Biochemist: The target is a kinase-like domain-containing protein from Glomeraceae.

Target sequence: MHRRLDFCSRIIRILGISFDEITKEYLFIMQYADGGDLRNYLKHHFSELTWEDHKIQLAYQVTEGIKYLHGENILHRDLHSKNVVIHKGEAKIIDLGIAKSTETETNLHSSVLGMIPYIDPKLLENCFYKYDKRSDIYSLGVLMWELSSGVPPFNNNDVKLLAIHLINGQREVPIPNTPEEYLKLYQSCWNREPAVRPSIEKVFNKLEKMLNIPTNTNDDNNDDYDDDDDDDDDDAINESLSDEEADPTINDLVLS

Starting nanobody, numbered sequentially: EVQLVESGGGVVQPGGSLRLSCVASRINARIRSIAWYRQTPGNQRDWLATIYFRGKTEYADSVKGRFTVSRDNAKNTVYLQMNSLRPEDTALYYCRDTVHGYWGQGTLVTVSS

Folding the sequences together gives this model.
Amino acid sequence: MHRRLDFCSRIIRILGISFDEITKEYLFIMQYADGGDLRNYLKHHFSELTWEDHKIQLAYQVTEGIKYLHGENILHRDLHSKNVVIHKGEAKIIDLGIAKSTETETNLHSSVLGMIPYIDPKLLENCFYKYDKRSDIYSLGVLMWELSSGVPPFNNNDVKLLAIHLINGQREVPIPNTPEEYLKLYQSCWNREPAVRPSIEKVFNKLEKMLNIPTNTNDDNNDDYDDDDDDDDDDAINESLSDEEADPTINDLVLS
Amino acid sequence: EVQLVESGGGVVQPGGSLRLSCVASRINARIRSIAWYRQTPGNQRDWLATIYFRGKTEYADSVKGRFTVSRDNAKNTVYLQMNSLRPEDTALYYCRDTVHGYWGQGTLVTVSS
Repeated sequence: MHRRLDFCSRIIRILGISFDEITKEYLFIMQYADGGDLRNYLKHHFSELTWEDHKIQLAYQVTEGIKYLHGENILHRDLHSKNVVIHKGEAKIIDLGIAKSTETETNLHSSVLGMIPYIDPKLLENCFYKYDKRSDIYSLGVLMWELSSGVPPFNNNDVKLLAIHLINGQREVPIPNTPEEYLKLYQSCWNREPAVRPSIEKVFNKLEKMLNIPTNTNDDNNDDYDDDDDDDDDDAINESLSDEEADPTINDLVLS
Repeated sequence: EVQLVESGGGVVQPGGSLRLSCVASRINARIRSIAWYRQTPGNQRDWLATIYFRGKTEYADSVKGRFTVSRDNAKNTVYLQMNSLRPEDTALYYCRDTVHGYWGQGTLVTVSS
């Protein structure tokens, strides 16, 4: 049973901020994660990771964290591999609520140039574009590619022109042997047009299906539970999750 | 939702052995990566071991060499074999589905003379 009451195991909260006088840096205090952040975890462990045991499961766990936030009408706004941590092989996303309320550089996508690959192209094109749940979905798509590759997106440093290329539709190239359904899913997430991007619920359900390999010849194999498209995902009108409504009034209650 | 059920706990003398089992309650729900944890009163749950669907295993230093995790995918079951048990191994033992984050109810192991 998943407890709604703040105990989402896929979210880690910032407990406080401290200052290291030796390095002159502010440090976030949070729960210990023995694998560090996902960026470094991939750097050191990628050769040991497989699709069946690790990569899809990590994507699922990150997605579960975002699903929790979106179900509470909270936008992450800064999803990237340094804001995901690994503990005992399980992923958690970092909740930046405290950092945002202190005016950190994470308020606008003006942070480090290395984070540009995760930013919704609509925001790269127009900084007054309203950030919504679909902007988080874009970042998730880039993260899913990063899980497939083990390296940061656009690692080879065309940084000054990268935003323009992303706005014009440039995306990272699929990695060989990426499972086809995983590939199609992350490509839909990073579509330039937010209306085409899936809801977090659809992403979650598709990843869960990838994890639930049928064990046997259970008759009636569950194709109908493949949603037979009746859920049509979050694009279904009855999904009036209002989250899709770039309707600014409803989707702003969390933060802005 | 898949529910996990641990079993095999009980009372054993120091130096003895027990084998715990972790099963999913739903027919045809395939369990994948499973971790074993234990908890003593007043403390957080301590990670002991993880087994992945394809059989790779990892162990905490505190139990390496004494505990062995294994799986029988045909029975959809994960086991924790505990040997050379000590009084400090007395705890409530849990399995966790590390993919979905589900916990079992726990099974009590008591090591005492």

All structures and all gains, losses and ties here are computed rather than measured.

What happens with R32P and V99A in the nanobody?

Structural biologist: Arg32 in CDR1 forms a salt bridge with the target's Glu52 and hydrogen bonds to the backbones of Glu52 and Leu211. Val99 in CDR3 rests against target Gln57 and Leu211 and bonds through its backbone to Arg10. The mutant is a poorer predicted binder. Proline makes no lasting contact and alanine loses Leu211, probably outweighing a new contact between nanobody Ala29 and target Asn212.

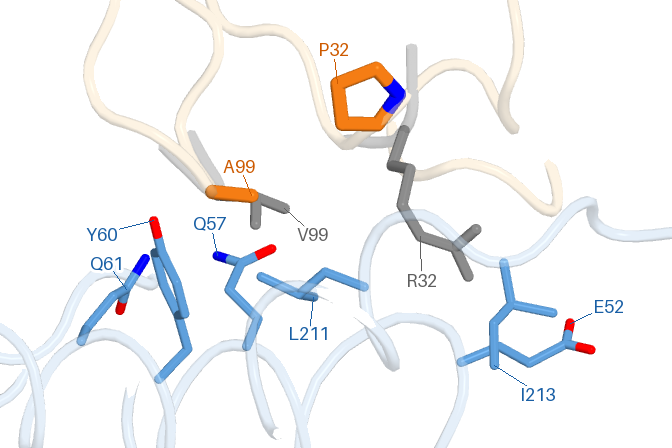
R32P and V99A near target Glu52, Gln57 and Leu211, with old side chains gray, new ones orange and target residues blue. Each close-up shows one of several predicted models, with close polar atoms joined by dashes; a bond that most other predictions lack is treated as absent in the text.

Biochemist: And R32H with S33A?

Structural biologist: These replace the same arginine and a CDR1 serine that grazes target Asp53 and Gln57. Computed binding goes down. His32 holds Leu211 but loses Glu52, while Ala33 only brushes Gln57. Arginine's length may be needed to span both sites.

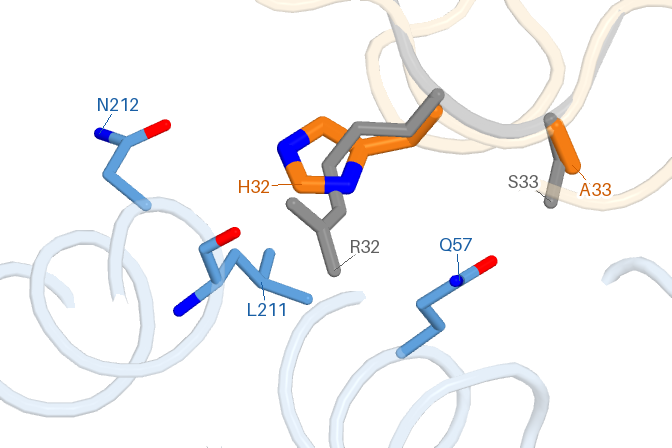
R32H and S33A near target Gln57, Leu211 and Asn212, with the old binder overlaid on the new pose.

Biochemist: What about R54S and T98S?

Structural biologist: Arg54 in CDR2 pairs with target Glu52 and lies against Asp53, bonding to it through the backbone. Thr98 in CDR3 touches target Glu90 and makes a backbone bond to Gln61. The pair is predicted to improve binding and becomes the working design. Both serines keep the backbone bonds and add hydrogen bonds, Ser54 to Asp53 and Ser98 to Glu90. Well-placed hydroxyls apparently make up for the lost salt bridge.

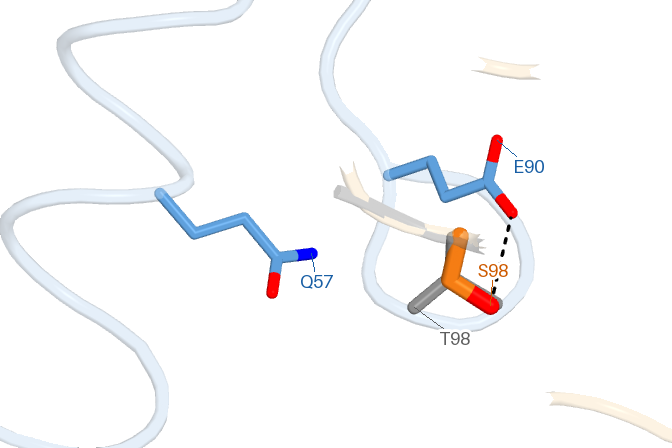
T98S near target Gln57 and Glu90.

Biochemist: How do S33M and S54T fare on that background?

Structural biologist: Ser33 now hydrogen-bonds to target Gln57, and Ser54 to Asp53. This mutant outperforms the working design in silico and replaces it. Met33 lies against Gln57 and Gly89, while Thr54 keeps the bonds and adds contact with Glu52 and Asp53. Either could help by burying more surface.

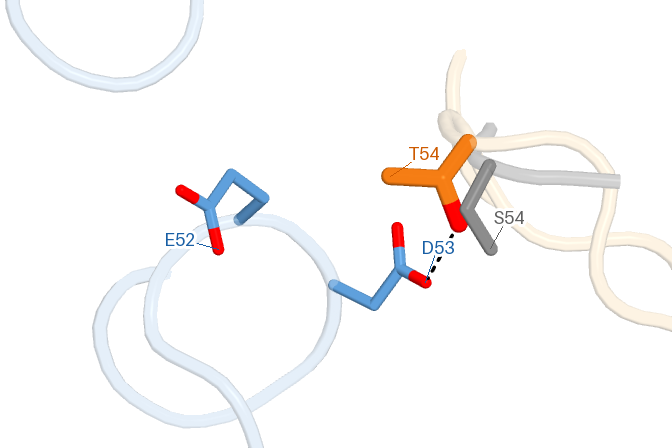
S54T near target Glu52 and Asp53.

Biochemist: Suppose CDR3 takes R96H and S98K?

Structural biologist: Both old residues engage target Glu90, Ser98 by a hydrogen bond and Arg96 by a salt bridge, despite the target's positive Arg10 nearby. Computed binding falls sharply. His96 hardly reaches Glu90, and although Lys98 takes over the salt bridge, the nanobody shifts. Its Met33 leaves target Gly89 and its framework Trp47 leaves Lys88, suggesting that lysine is too long here.

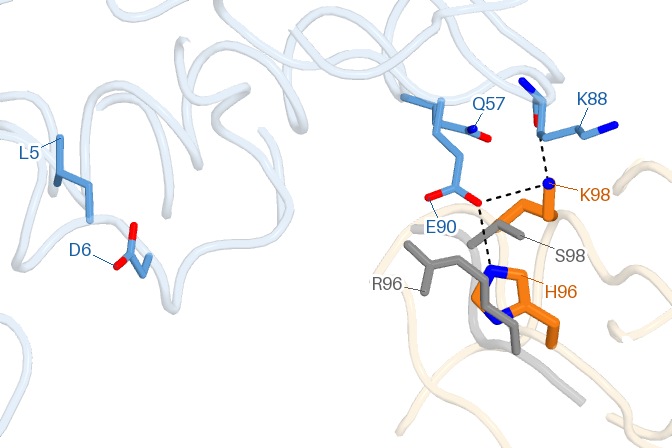
R96H and S98K near target Gln57, Lys88 and Glu90.

Biochemist: What do F53Q and V99S do?

Structural biologist: Phe53 in CDR2 bonds through its backbone to target Asp53, and Val99 now nestles against target Gln57 and Tyr60. The change is expected to hurt considerably. Gln53 loses that bond, and Ser99 hydrogen-bonds to Gln57 but gives up Tyr60, as does the neighboring His100. The polar replacements seem to loosen both loops.

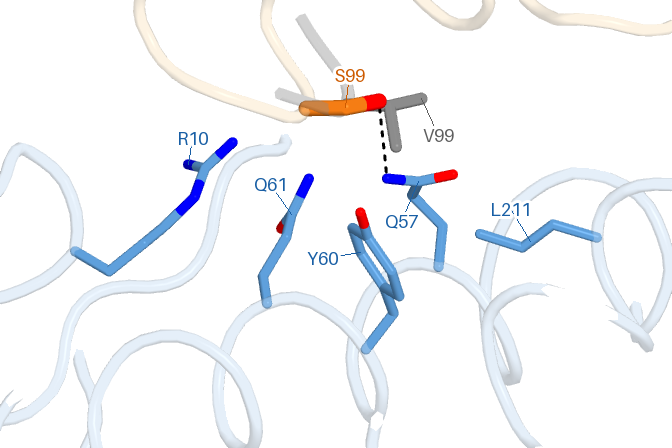
V99S near target Arg10, Gln57 and Tyr60.

Biochemist: And K56R with G101L?

Structural biologist: Lys56 in CDR2 skims target Thr50 and Asp53, and Gly101 in CDR3 skims Arg10. The mutant is a far poorer predicted binder. It cannot be placed reliably, so contacts offer no explanation, though replacing glycine could strain the loop.

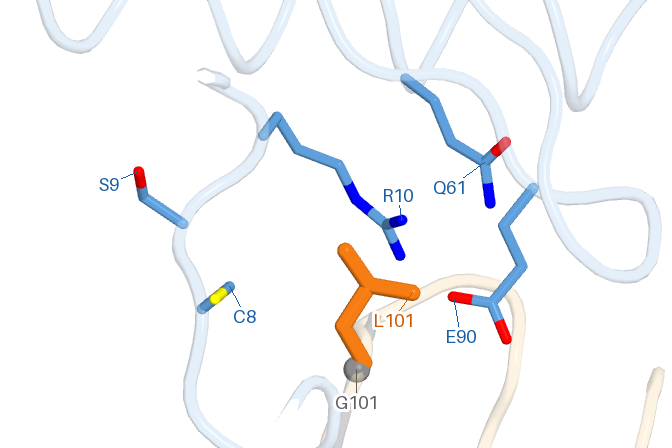
G101L near target Arg10, Gln61 and Glu90, overlaid on the earlier design's pose.

Biochemist: What about T54M and V99A?

Structural biologist: Thr54 hydrogen-bonds to target Asp53, and Val99 touches Gln57 and Tyr60. Together the mutations are predicted to impair binding. Methionine keeps the backbone bond but has no hydroxyl, and alanine falls short of Tyr60. Either loss could matter more than the bond His100 gains to target Asn212.

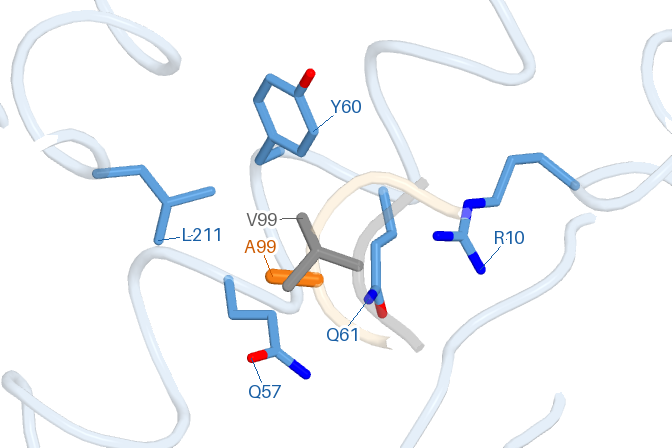
V99A near target Gln57, Tyr60 and Gln61.

Biochemist: How does F53K with R96Y compare?

Structural biologist: Phe53 has its backbone bond to target Asp53, and Arg96 its salt bridge to Glu90. This one underperforms badly in silico. Lys53 keeps the bond and reaches target Thr215, and Tyr96 hydrogen-bonds to Glu90, but the pose moves and Ser98 loses its own bond to Glu90. A neutral ring may substitute poorly for the charge pair.

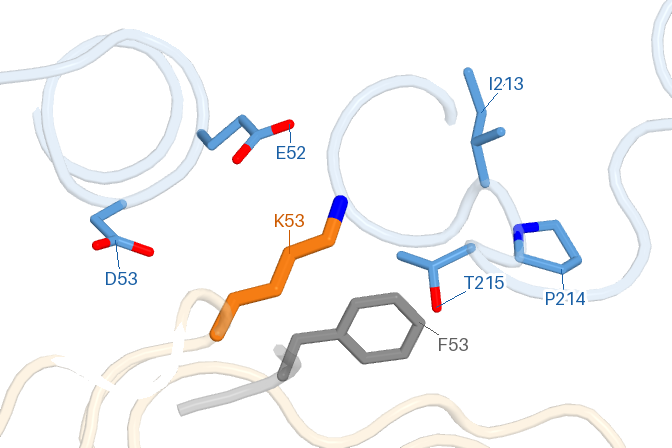
F53K near target Glu52, Asp53 and Thr215.

Biochemist: And F53L with T54S?

Structural biologist: Both old residues bond to target Asp53, and Thr54 also leans on Glu52. Computed binding goes up, making this the working design. Leu53 now contacts Glu52, and Ser54 keeps the bonds to Asp53. Leucine may fit better than the ring. Since swaps in both directions between serine and threonine accompany gains, their shared hydroxyl probably matters more than the methyl.

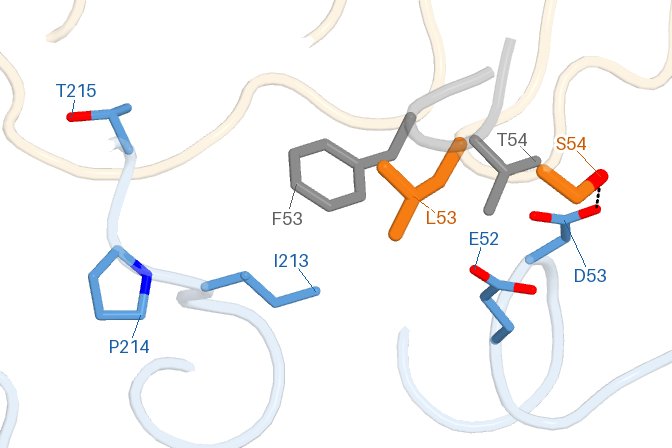
F53L and T54S near target Glu52 and Asp53.

Biochemist: What comes of M33R and S98H?

Structural biologist: Met33 sits against target Gly89, and Ser98 bonds to Gln61 and Glu90. The pair is expected to hurt a great deal. Arg33 bonds to Gly89's backbone and His98 keeps serine's bonds, yet the nanobody is displaced, pulling Trp47 off target Lys88 and Ala29 off Asn212. Added bulk is a plausible cause.

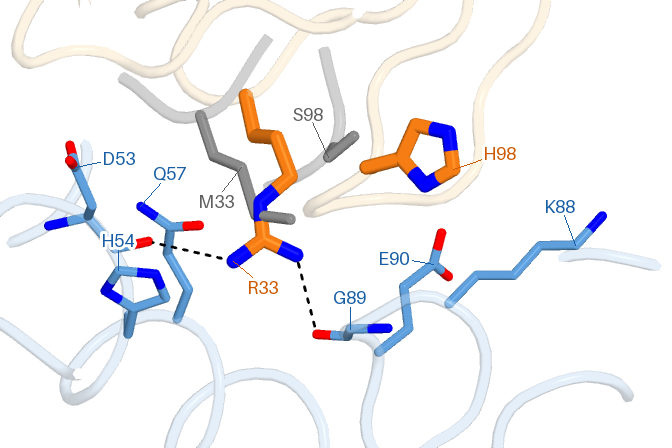
M33R and S98H near target Lys88, Gly89 and Glu90.

Biochemist: And A29F with S98E?

Structural biologist: Ala29 in CDR1 touches target Asn212, and Ser98 bonds to Glu90. Computed binding drops steeply, and no trustworthy pose emerges. Glu98 might repel Glu90, or Phe29 might crowd Asn212, but both are guesses.

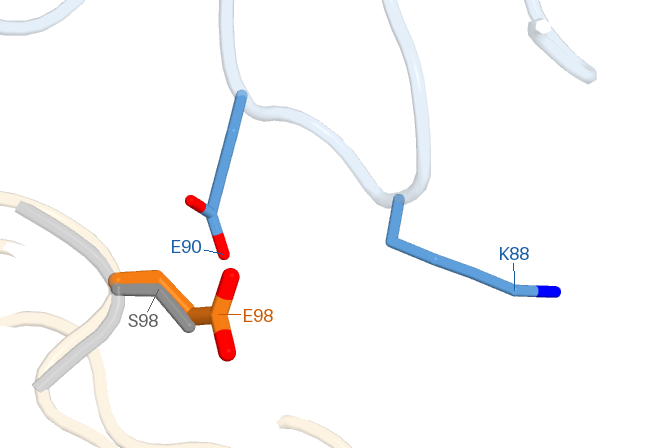
S98E near target Lys88 and Glu90, overlaid on the earlier design's pose.

Biochemist: What if S98K comes with H100F?

Structural biologist: Ser98 holds target Glu90, and His100 in CDR3 lies against Tyr60. The result is a much poorer predicted binder. Phe100 adds contact with target Leu211 and Lys98 bonds to Lys88's backbone, but the pose shifts, and nanobody Ala29, Met33 and Trp47 lose their partners. This resembles the earlier lysine mutant, so Phe100 may not be responsible.

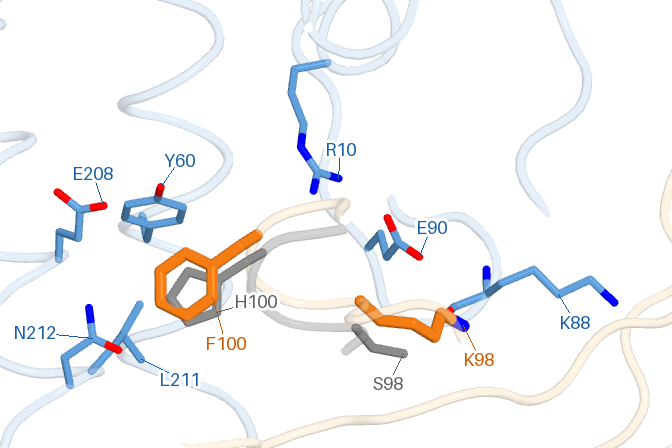
S98K and H100F near target Tyr60, Lys88, Glu90 and Leu211.

Biochemist: And S98K with L53F?

Structural biologist: Leu53 touches target Glu52, while Ser98 bonds to Glu90. These are predicted to impair binding severely. Phe53 contacts Glu52 and Thr215, but the same shift costs the same contacts. Earlier working designs tolerate Phe53, which points toward lysine, though it is never tested alone.

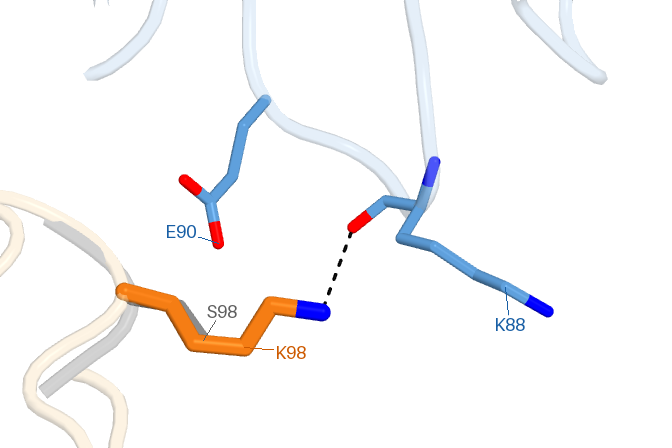
S98K near target Lys88 and Glu90.

Biochemist: What about R30I and Y52K?

Structural biologist: Arg30 in CDR1 only brushes target Ile213, Pro214 and Thr215, while Tyr52 in CDR2 lies against target Asp53 and His54. The mutant underperforms by a wide margin in silico. Ile30 contacts Asn212 and Pro214 as Ala29 loses Asn212, and Lys52 keeps tyrosine's partners, even bonding to His54. The contacts don't explain so large a drop, though the ring's flat surface may be missed.

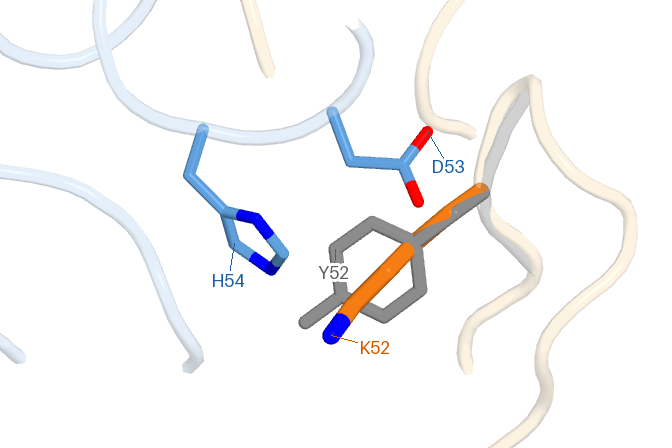
Y52K near target Asp53 and His54, with the old binder overlaid on the new pose.

Biochemist: And R30Q with Y52W?

Structural biologist: Again, Arg30 is peripheral and Tyr52 rests on target Asp53 and His54. Computed binding is essentially unchanged, so the working design stays. Gln30 forms a backbone-to-backbone bond with target Ile213, and Trp52 keeps tyrosine's contacts, consistent with either aromatic ring serving here.

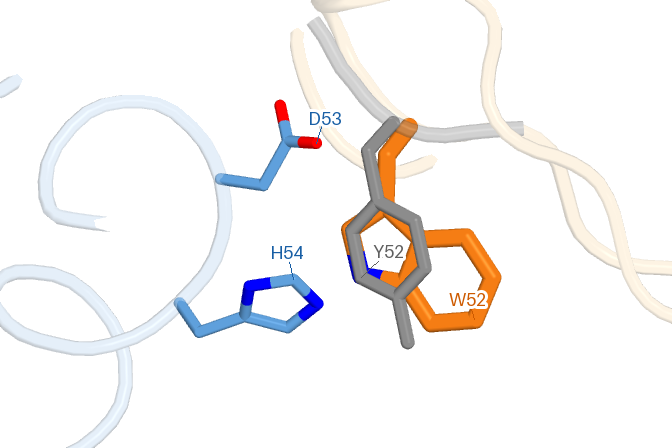
Y52W near target Asp53 and His54.

Biochemist: Which design comes out best overall?

Structural biologist: The one carrying S33M, F53L, R54S and T98S. It is a far better predicted binder than the start, with a confidently modelled interface.

Its sequence: EVQLVESGGGVVQPGGSLRLSCVASRINARIRMIAWYRQTPGNQRDWLATIYLSGKTEYADSVKGRFTVSRDNAKNTVYLQMNSLRPEDTALYYCRDSVHGYWGQGTLVTVSS

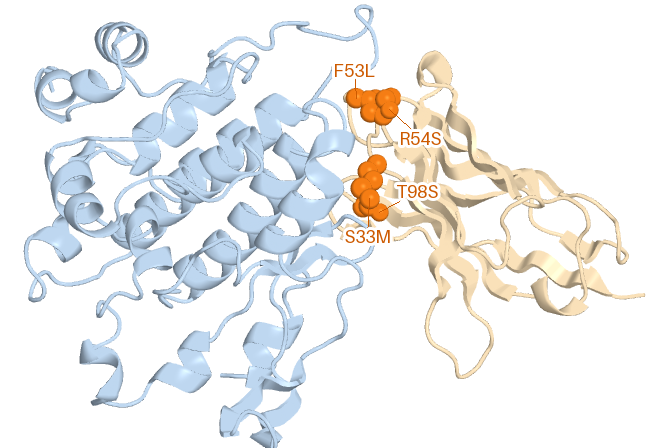
The final complex, with the target pale blue, the nanobody pale orange and side chains that differ from the start as orange spheres.

Biochemist: So what does this target want from a binder?

Structural biologist: The mutations all come in pairs, so individual preferences are inferences. In CDR1, the predictions favor Arg32 spanning the backbones of target Glu52 and Leu211, with methionine at 33 against Gly89. In CDR2, they favor an aromatic at 52 against target Asp53 and His54, a hydrophobic residue such as leucine at 53, and a small hydroxyl side chain at 54 for Asp53. In CDR3, they favor Arg96 and Ser98 sharing target Glu90, and valine at 99 against Gln57 and Tyr60.

They argue against large or charged residues at 98, shrinking Val99, and replacing Arg32 or Arg96. Above all, they disfavor new local bonds that come at the price of shifting the nanobody and pulling its Trp47 off the target's Lys88.